Side-chain substitutions in an antibody Fv against a Kutzneria ABM domain-containing protein

Target, the ABM domain-containing protein from Kutzneria: MILTIAEIRVRPGCDEAFVAAHRDGAGRILATPGCRSARLTRSVEDPDRFLVISEWDCPLPHEEHLSGWSAVVGEYLQAPAVVEHHTQVLHHRGEI

Starting Fv, with heavy chain (HC) and light chain (LC) each numbered sequentially: VH: QVQLVQSGAEVKKPGASVKVSCKASGYTVTSSAFHWVRQAPGQGLEWMGRITFKYGKTKYAPRLQDRVTMTRDTSTSTVYMELSSLRSEDTAVYYCASEKGDDEYWGQGTTVTVSS VL: DVVMTQSPLSLPVTLGQPASISCKSSQSVLDSSGISFLNWFQQRPGQSPRRLIYQASKRAPGVPDRFSGSGSGTDFTLKISRVEAEDVGVYYCLQVGPDYELFGQGTRLEIK

Structure prediction before any mutation:
Amino acid sequence: MILTIAEIRVRPGCDEAFVAAHRDGAGRILATPGCRSARLTRSVEDPDRFLVISEWDCPLPHEEHLSGWSAVVGEYLQAPAVVEHHTQVLHHRGEI
Amino acid sequence: QVQLVQSGAEVKKPGASVKVSCKASGYTVTSSAFHWVRQAPGQGLEWMGRITFKYGKTKYAPRLQDRVTMTRDTSTSTVYMELSSLRSEDTAVYYCASEKGDDEYWGQGTTVTVSS
Amino acid sequence: DVVMTQSPLSLPVTLGQPASISCKSSQSVLDSSGISFLNWFQQRPGQSPRRLIYQASKRAPGVPDRFSGSGSGTDFTLKISRVEAEDVGVYYCLQVGPDYELFGQGTRLEIK
């Protein structure tokens, strides 16, 4: 299982429009073979900075997934995404 | 209506620091990012860095990262650029530019002259 | 280091004729998303710069439709379909990267 972390910088003032458009973008990511999950997080310190965090069955997902996602969110992007791929080493879950 | 007004011209000696201000008015600056761009005499434009207004997050050009600091004052809608350890090569016009949505506004420029 | 190279550096043009300015990046790795983060700016004599084009081909608000941008990867072009007297100035491309931005060296447009 691969965890993909994509850092997204949106155009100043376009954060809410990006979030609205990403609802369709998330669907395109989830529809990609091997995708287990996708979440969007927004930086508290920099509201124009987001992470798309997704889980994959493949060792490395194909970059072609960006073209489908960028078709719906592209107008709101400020800069190229910075993408890293991680394997999970430890996962601890809190219990009540 | 919308204005970016920069501080006045400065003359400095090598090794000194300069701090240029850029005051925004006529629009809501909160979600804006501000860029600093300089232009040496007869030369092209050089991007120095940017600062987000709301939380003051910065990115700097690698060549200047050791010497440049950008800050903002939310109470006065003002951003600042400070360049330290000045050299004669830092002689330039310094511009601030505000980016918000599709809109981009520029200050009038501030001339900084570094001479011994 | 990434280098942004513009050509020509000086461009004399007859009024009413088209003009074309090229911008080439030394690296193409940042264009994998299908979006080119390249802007074009105009600086008229004695004035601050003004953005004309963003994301390679989108005109900024208030920019006349005689200005158009095209290209992808490493090669980009700004075109002026019919040059007017007010178009005199220096034109810059700007590549927006994840961490920093980088201007081309500029192209001076003059009326001959």
């Amino acid at each position: 299982m691969i965890l993909t972390i994509a850092e997204i910088r949106v155009r100043p003032g376009c954060d809410e429009a990006f979030v609205a458009a990403h609802r369709d973008g998330a669907g395109r990511i989830l529809a990609t073979p091997g995708c287990r999950s996708a979440r969007l997080t927004r930086s508290v310190e920099d509201p124009d900075r987001f992470l798309v965090i997704s889980e994959w069955d493949c060792p490395l997902p194909h970059e072609e997934h960006l073209s489908g996602w960028s078709a719906v969110v592209g107008e709101y992007l400020q800069a190229p995404a910075v993408v890293e791929h991680h394997t999970q080493v430890l996962h601890h879950r809190g219990e009540i | 209506q919308v204005q970016l007004v920069q501080s006045g011209a400065e003359v400095k000696k090598p090794g000194a620091s300069v701090k240029v201000s850029c005051k925004a008015s006529g629009y809501t600056v909160t979600s804006s990012a501000f860029h600093w761009v300089r232009q040496a005499p007869g030369q092209g434009l050089e991007w120095m860095g940017r600062i987000t207004f709301k939380y003051g997050k910065t990115k700097y050009a690698p060549r200047l990262q050791d010497r440049v600091t950008m800050t903002r004052d939310t109470s006065t809608s003002t951003v600042y650029m400070e360049l330290s350890s000045l050299r004669s090569e830092d002689t330039a016009v310094y511009y601030c530019a505000s980016e918000k949505g599709d809109d981009e506004y520029w200050g009038q420029g501030t001339t900084v002259t570094v001479s011994s | 280091d990434v280098v942004m190279t513009q050509s020509p550096l000086s461009l004399p043009v007859t009024l009413g004729q088209p003009a074309s300015i090229s911008c080439k990046s030394s690296q193409s790795v940042l264009d994998s998303s299908g979006i080119s983060f390249l802007n074009w700016f105009q600086q008229r004599p004695g004035q601050s710069p003004r953005r004309l084009i963003y994301q390679a081909s989108k005109r900024a608000p208030g920019v006349p439709d005689r200005f158009s941008g095209s290209g992808s990867g490493t090669d980009f072009t700004l075109k002026i379909s019919r040059v007017e007297a007010e178009d005199v100035g220096v034109y810059y491309c700007l590549q927006v990267g994840p961490d920093y931005e980088l201007f081309g060296q500029g192209t001076r447009l003059e009326i001959k």

Every structure and outcome here came from computational prediction, not from an assay.

Round 1. LC I35S was a predicted loss for binding. In CDR-L1, Ile35 had rested against Gly74 of a target helix, whereas serine found no lasting partner. LC Gln55 gained contact with target Glu75, but backbone hydrogen bonds from HC Ser31 to target Gly13 and from LC Ser33 to target Ser70 disappeared. Glycine leaves a helix surface exposed, and serine was probably too small to cover it. The starting design remained the current lead.

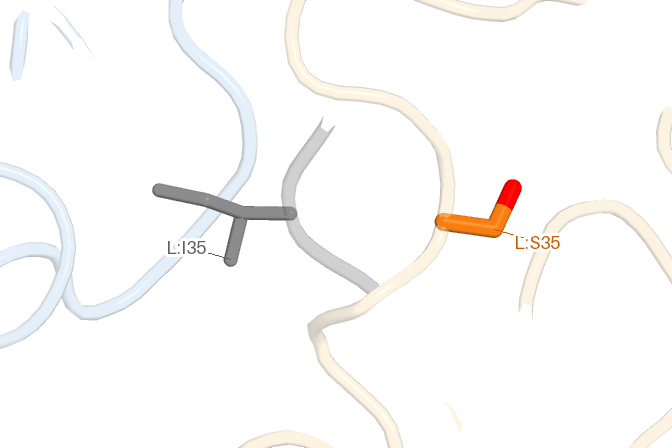
LC I35S, with the old binder overlaid on the new pose, the old side chain gray and the new one orange; target residues, blue in these close-ups, are too distant to appear. In every panel, a dashed line is a polar contact in that particular model; some don't hold up in repeat predictions, and the text doesn't count them.

Round 2. Model output for HC A33L with LC F37Y/P98S: impaired binding to the target. HC Leu33 in CDR-H1 met target Pro12 as alanine had. LC Tyr37 in CDR-L1 kept phenylalanine's packing along target Leu77 to Pro80 and added a hydrogen bond to the Gly74 backbone. In CDR-L3, however, Ser98 only brushed target Pro80 and Val82, where proline had sat snugly, and HC Glu99 lost its packing against Pro12. Poorer nonpolar fit was a plausible cause, though no substitution could be blamed individually. All were dropped.

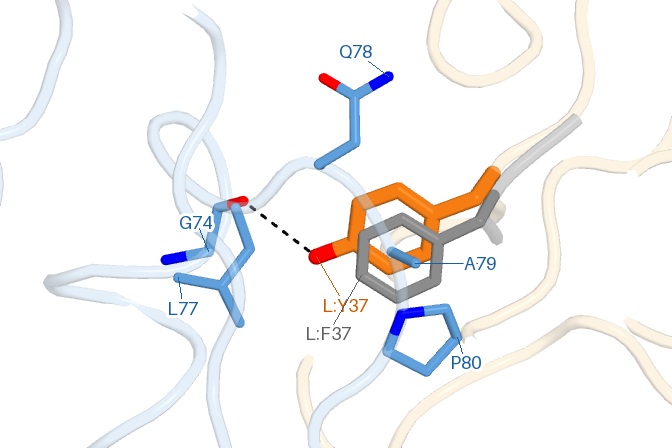
LC F37Y beside target Gly74 and Leu77 to Pro80.

Round 3. What the LC Y54F variant did to predicted binding, relative to the current lead, was essentially nothing. This framework residue lay against target Arg11 with either ring, suggesting that the hydroxyl contributed little. Tyrosine stayed.

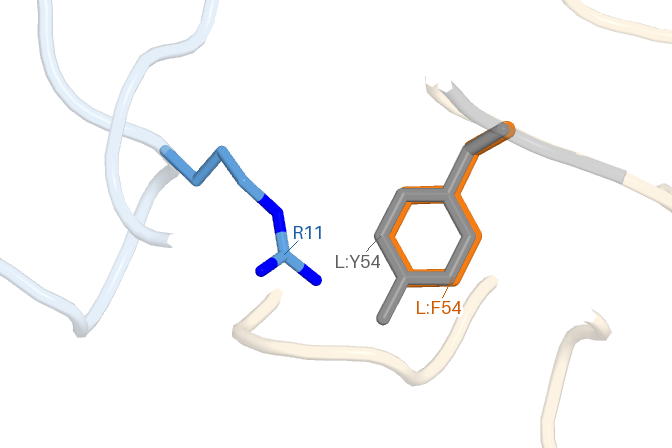
LC Y54F beside target Arg11.

Round 4. HC Y55D was a loss for modelled binding. Tyr55 in CDR-H2 had packed against Glu45 and Pro47 in an acidic target loop. Aspartate gave up that packing and brought a negative charge near target Asp46, while HC Lys57 lost contact with Glu45. Both the missing ring and the repulsion probably mattered, and the substitution was discarded.

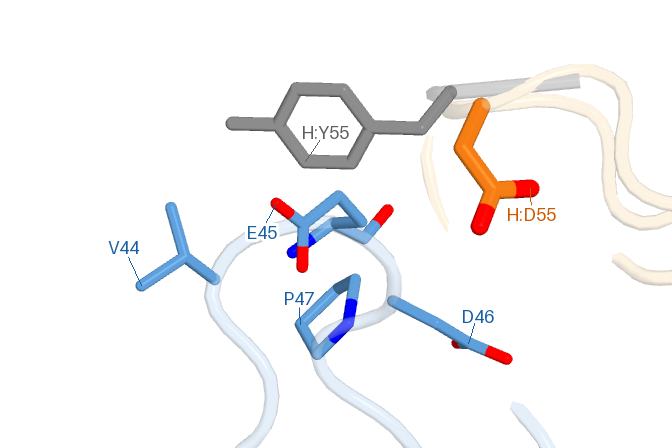
HC Y55D beside target Val44, Glu45, Asp46 and Pro47.

Round 5. Model output for HC G101Y: essentially unaltered binding to the target. Gly101 in CDR-H3 used its backbone to hydrogen-bond with target Arg11 and Pro12. Tyrosine preserved those bonds, packed against target Arg11, Cys14 and Tyr76, and hydrogen-bonded to Glu75. There was evidently room for a ring, but the added contacts brought no clear benefit, so glycine was retained.

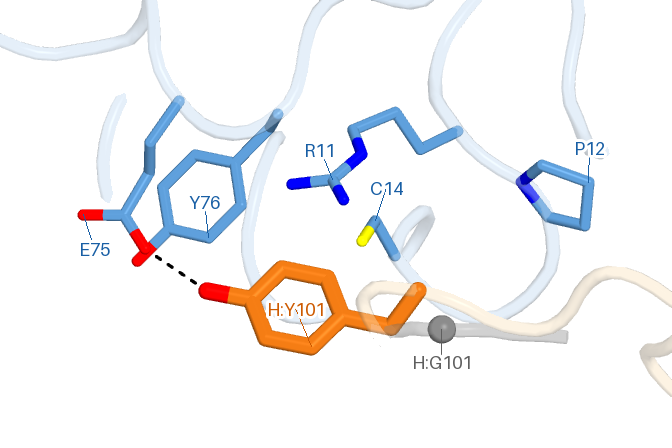
HC G101Y among target Arg11, Pro12, Cys14, Glu75 and Tyr76.

Round 6. What the HC F34M variant did to predicted binding was reduce it sharply. Neither side chain at this CDR-H1 position made steady contact with the target, yet HC Ala33 came away from target Pro12 and HC Lys57 from Asp46. Position 34 may therefore have acted indirectly, with phenylalanine bracing the binding loops better than flexible methionine. The current lead stood.

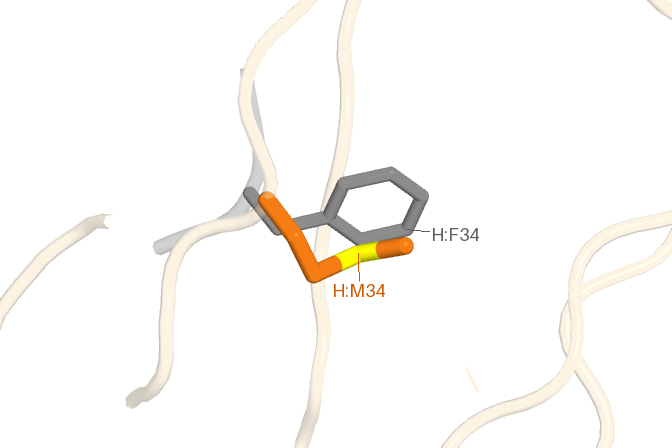
HC F34M, with no target residue near enough to be drawn.

Round 7. HC S31R/R50K with LC F37T was a large predicted loss for binding. Previously, HC Ser31 in CDR-H1 had formed a backbone hydrogen bond with target Gly13, HC Arg50 in CDR-H2 had sat near the similarly charged target Arg9, and LC Phe37 had covered Leu77 to Pro80. The variant could not be placed reliably on the target, so its contacts were unknown. Removal of the ring was one possible cause, but it was not isolated. None of the substitutions was kept.

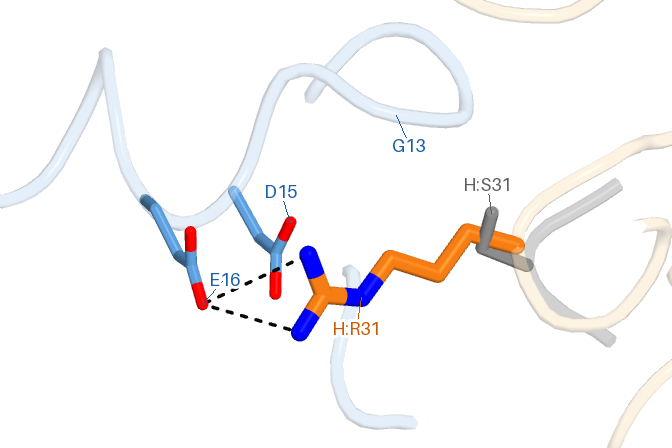
HC S31R with target Gly13, Asp15 and Glu16.

Round 8. Model output for HC T52K: improved binding to the target. Thr52 in CDR-H2 had only grazed target Asp46, whereas lysine formed salt bridges with Asp46 and Asp48. A long, positive side chain apparently suited this acidic loop, even though HC Lys57 lost its Asp46 contact and HC Lys59 came near the positive target Arg9. This variant became the current lead.

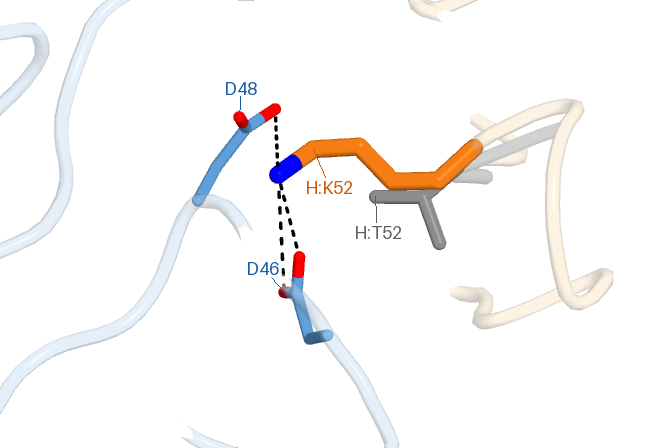
HC T52K beside target Asp46 and Asp48.

Round 9. What HC E99R with LC F37V/Y54L did to predicted binding, relative to the current lead, was weaken it greatly. HC Glu99 in CDR-H3 had packed against target Pro12 and hydrogen-bonded to Gln78, while the LC rings at 37 and 54 had met Leu77 to Pro80 and Arg11, respectively. The variant reversed a charge and removed both rings, and no dependable binding mode emerged to separate these effects. It was set aside.

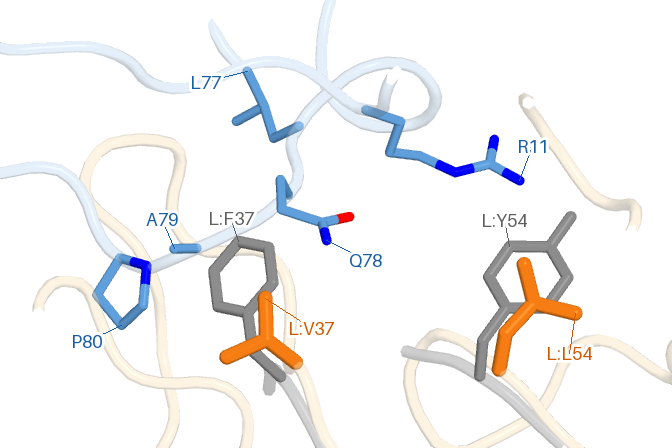
LC F37V/Y54L, overlaid on the earlier design's pose, with target Arg11 and Leu77 to Pro80.

Round 10. HC D102L was predicted to be roughly binding-neutral. In CDR-H3, the salt bridge from Asp102 to target Arg11 gave way to leucine packing against the same arginine. HC Gly101 and LC Tyr54 lost their contacts with Arg11, but the positive LC Arg51 also ceased to sit near it. These changes may have balanced, suggesting that the salt bridge was replaceable. Aspartate was kept.

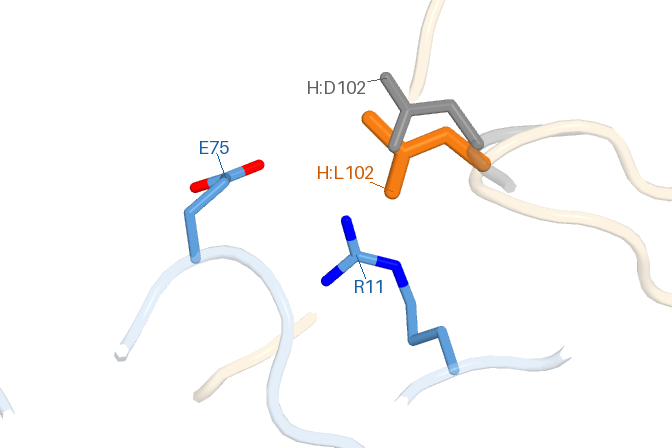
HC D102L near target Arg11 and Glu75.

Round 11. Model output for LC F37A/Y54W/V96E: severely impaired binding to the target. The substitutions removed the ring covering target Leu77 to Pro80, enlarged the one beside Arg11, and put a charge in CDR-L3 where Val96 had packed against Ala79. The variant's placement was too uncertain to interpret, and it was dropped. As in rounds 7 and 9, a small residue at LC 37 accompanied a large predicted loss, but always alongside other changes.

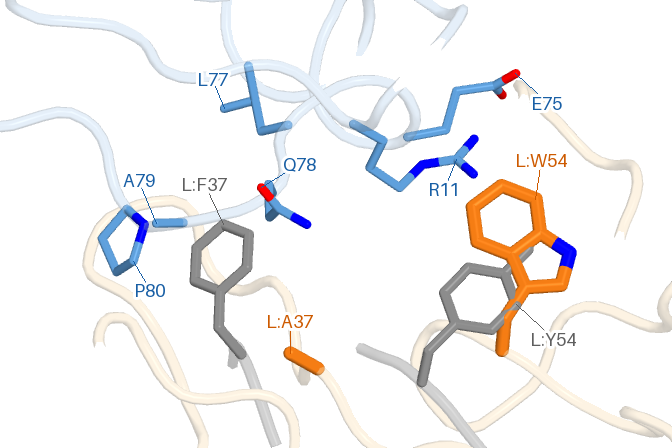
LC F37A/Y54W with target Arg11, Glu75 and Leu77 to Pro80.

Round 12. What the HC E99T variant did to modelled binding was reduce it steeply. The shorter threonine lost glutamate's hydrogen bond to target Gln78 and scarcely reached Pro12. Added packing between HC Lys52 and target Asp46 did not compensate. Glutamate apparently offered the length and hydrogen-bond acceptor needed to engage both target loops, a reading also consistent with round 9. It stayed.

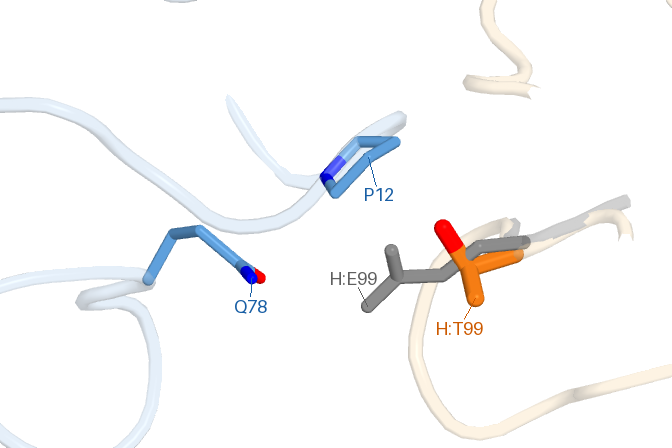
HC E99T with target Pro12 and Gln78.

Round 13. HC K100L was a predicted gain for binding. Lys100 in CDR-H3 had made only glancing contact with target Pro12, and leucine was similarly peripheral to Pro12 and Gly13. The HC Ser31 hydrogen bond to Gly13 and LC Tyr54 packing on target Arg11 were lost, while LC Arg51 no longer lay near Arg11. The contacts did not clearly explain the gain, although less positive charge around Arg11 may have helped. Leu100 joined Lys52 in the current lead.

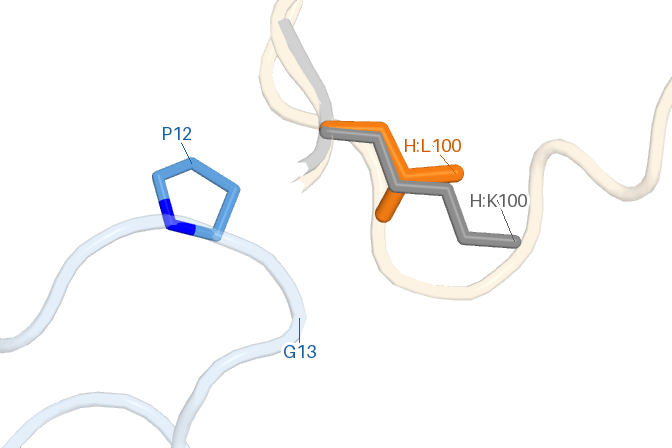
HC K100L near target Pro12 and Gly13.

Round 14. Model output for LC G97S: no appreciable change in binding to the target. Glycine and serine alike only skimmed target Ala79 and Pro80 from CDR-L3, so the small side chain appeared to be tolerated without adding anything. It was not carried forward.

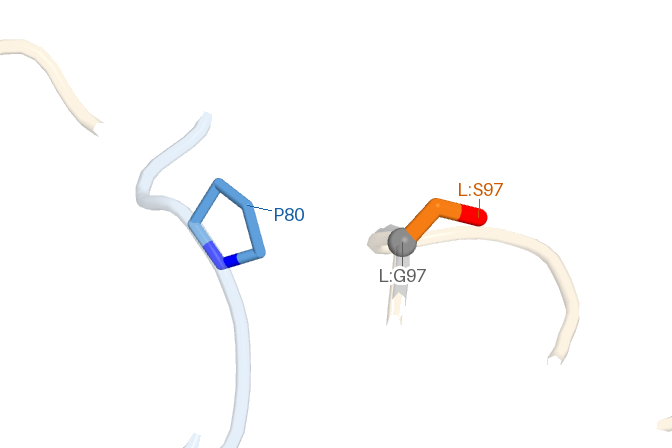
LC G97S near target Pro80.

Round 15. What the HC S31D variant did to predicted binding was next to nothing. By this stage Ser31 only brushed target Pro12, Gly13 and Asp48, and aspartate stayed just as loosely beside Pro12 and Gly13. The new charge found no partner at this edge of the interface, and serine remained.

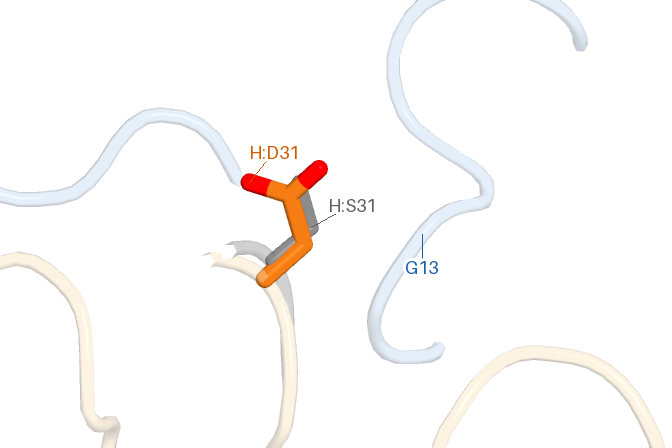
HC S31D near target Gly13.

Round 16. HC R50Y with LC S32V/D99Y was a gain for predicted binding. HC Tyr50 replaced the like-charge encounter with target Arg9, on a strand, with a hydrogen bond, and HC Lys59 no longer sat near that arginine. In CDR-L1, Val32 packed against the helical target Leu66, which serine had hardly touched. LC Tyr99 in CDR-L3 just reached target Val82, where aspartate had made no steady contact. Relieved repulsion and added hydrophobic contact were both plausible contributors, but could not be separated. All three substitutions entered the current lead.

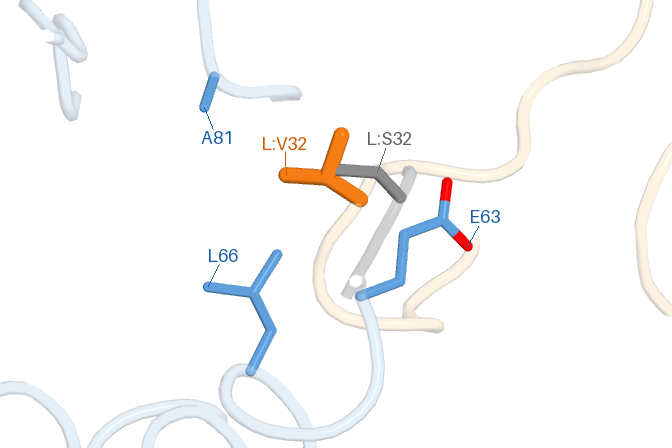
LC S32V with target Glu63, Leu66 and Ala81.

Round 17. Model output for LC I35Y: binding to the target about the same. Tyrosine kept isoleucine's packing on target Gly74 and extended it to Ser70. Together with round 1, this suggested that the position needed enough bulk to cover the helix, with little reward for more. Isoleucine was retained.

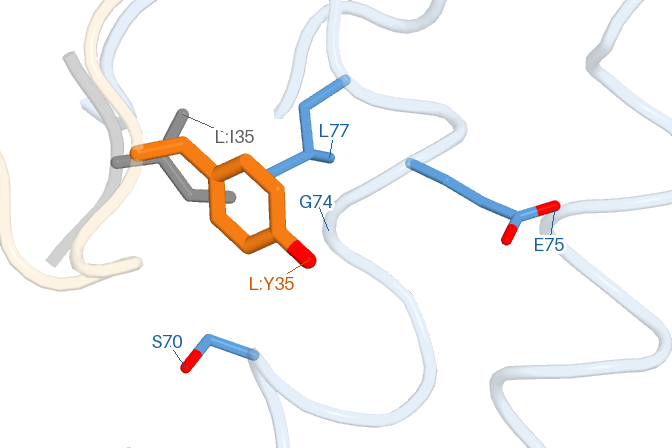
LC I35Y with target Ser70, Gly74, Glu75 and Leu77.

The best design overall came from round 16 and carried HC R50Y/T52K/K100L and LC S32V/D99Y. Its interface was modelled with confidence, and its predicted binding was far better than that of the starting Fv.

Final sequence: VH: QVQLVQSGAEVKKPGASVKVSCKASGYTVTSSAFHWVRQAPGQGLEWMGYIKFKYGKTKYAPRLQDRVTMTRDTSTSTVYMELSSLRSEDTAVYYCASELGDDEYWGQGTTVTVSS VL: DVVMTQSPLSLPVTLGQPASISCKSSQSVLDVSGISFLNWFQQRPGQSPRRLIYQASKRAPGVPDRFSGSGSGTDFTLKISRVEAEDVGVYYCLQVGPYYELFGQGTRLEIK

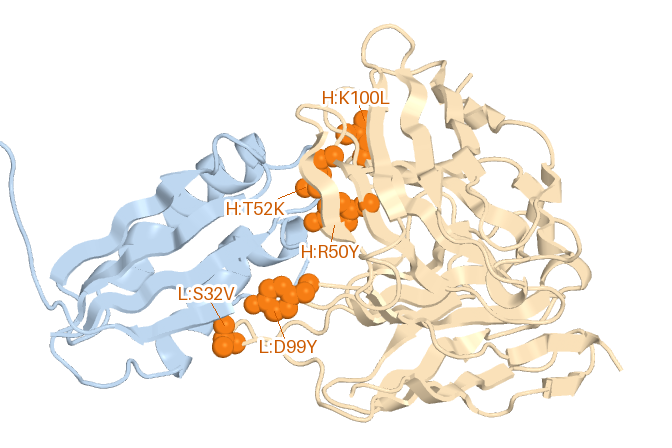
The final complex, with the target pale blue, the binder pale orange and side chains that differ from the start as orange spheres.

On the HC, the predictions favored complementing the target's charges: lysine at 52 for Asp46 and Asp48, with an aromatic residue at 55 against Pro47. Glutamate at 99 linked target Pro12 and Gln78, the backbone at 101 held Arg11 and Pro12, and either aspartate or leucine served at 102. Outside direct packing, phenylalanine was preferred at 34 and leucine at 100. Tyrosine at 50, facing target Arg9, belonged to a favorable combination.

On the LC, the predictions favored nonpolar coverage, with a bulky residue at 35 over target Gly74. The best design also placed Val32 against target Leu66, Phe37 along Leu77 to Pro80, Val96 against Ala79 and Pro98 against Pro80 and Val82, although none of these was tested alone. The predictions argued against an acid at HC 55, methionine at HC 34, and shortening HC 99 or LC 35. More tentatively, they disfavored losing the ring at LC 37 and crowding positive charge around target Arg9 and Arg11.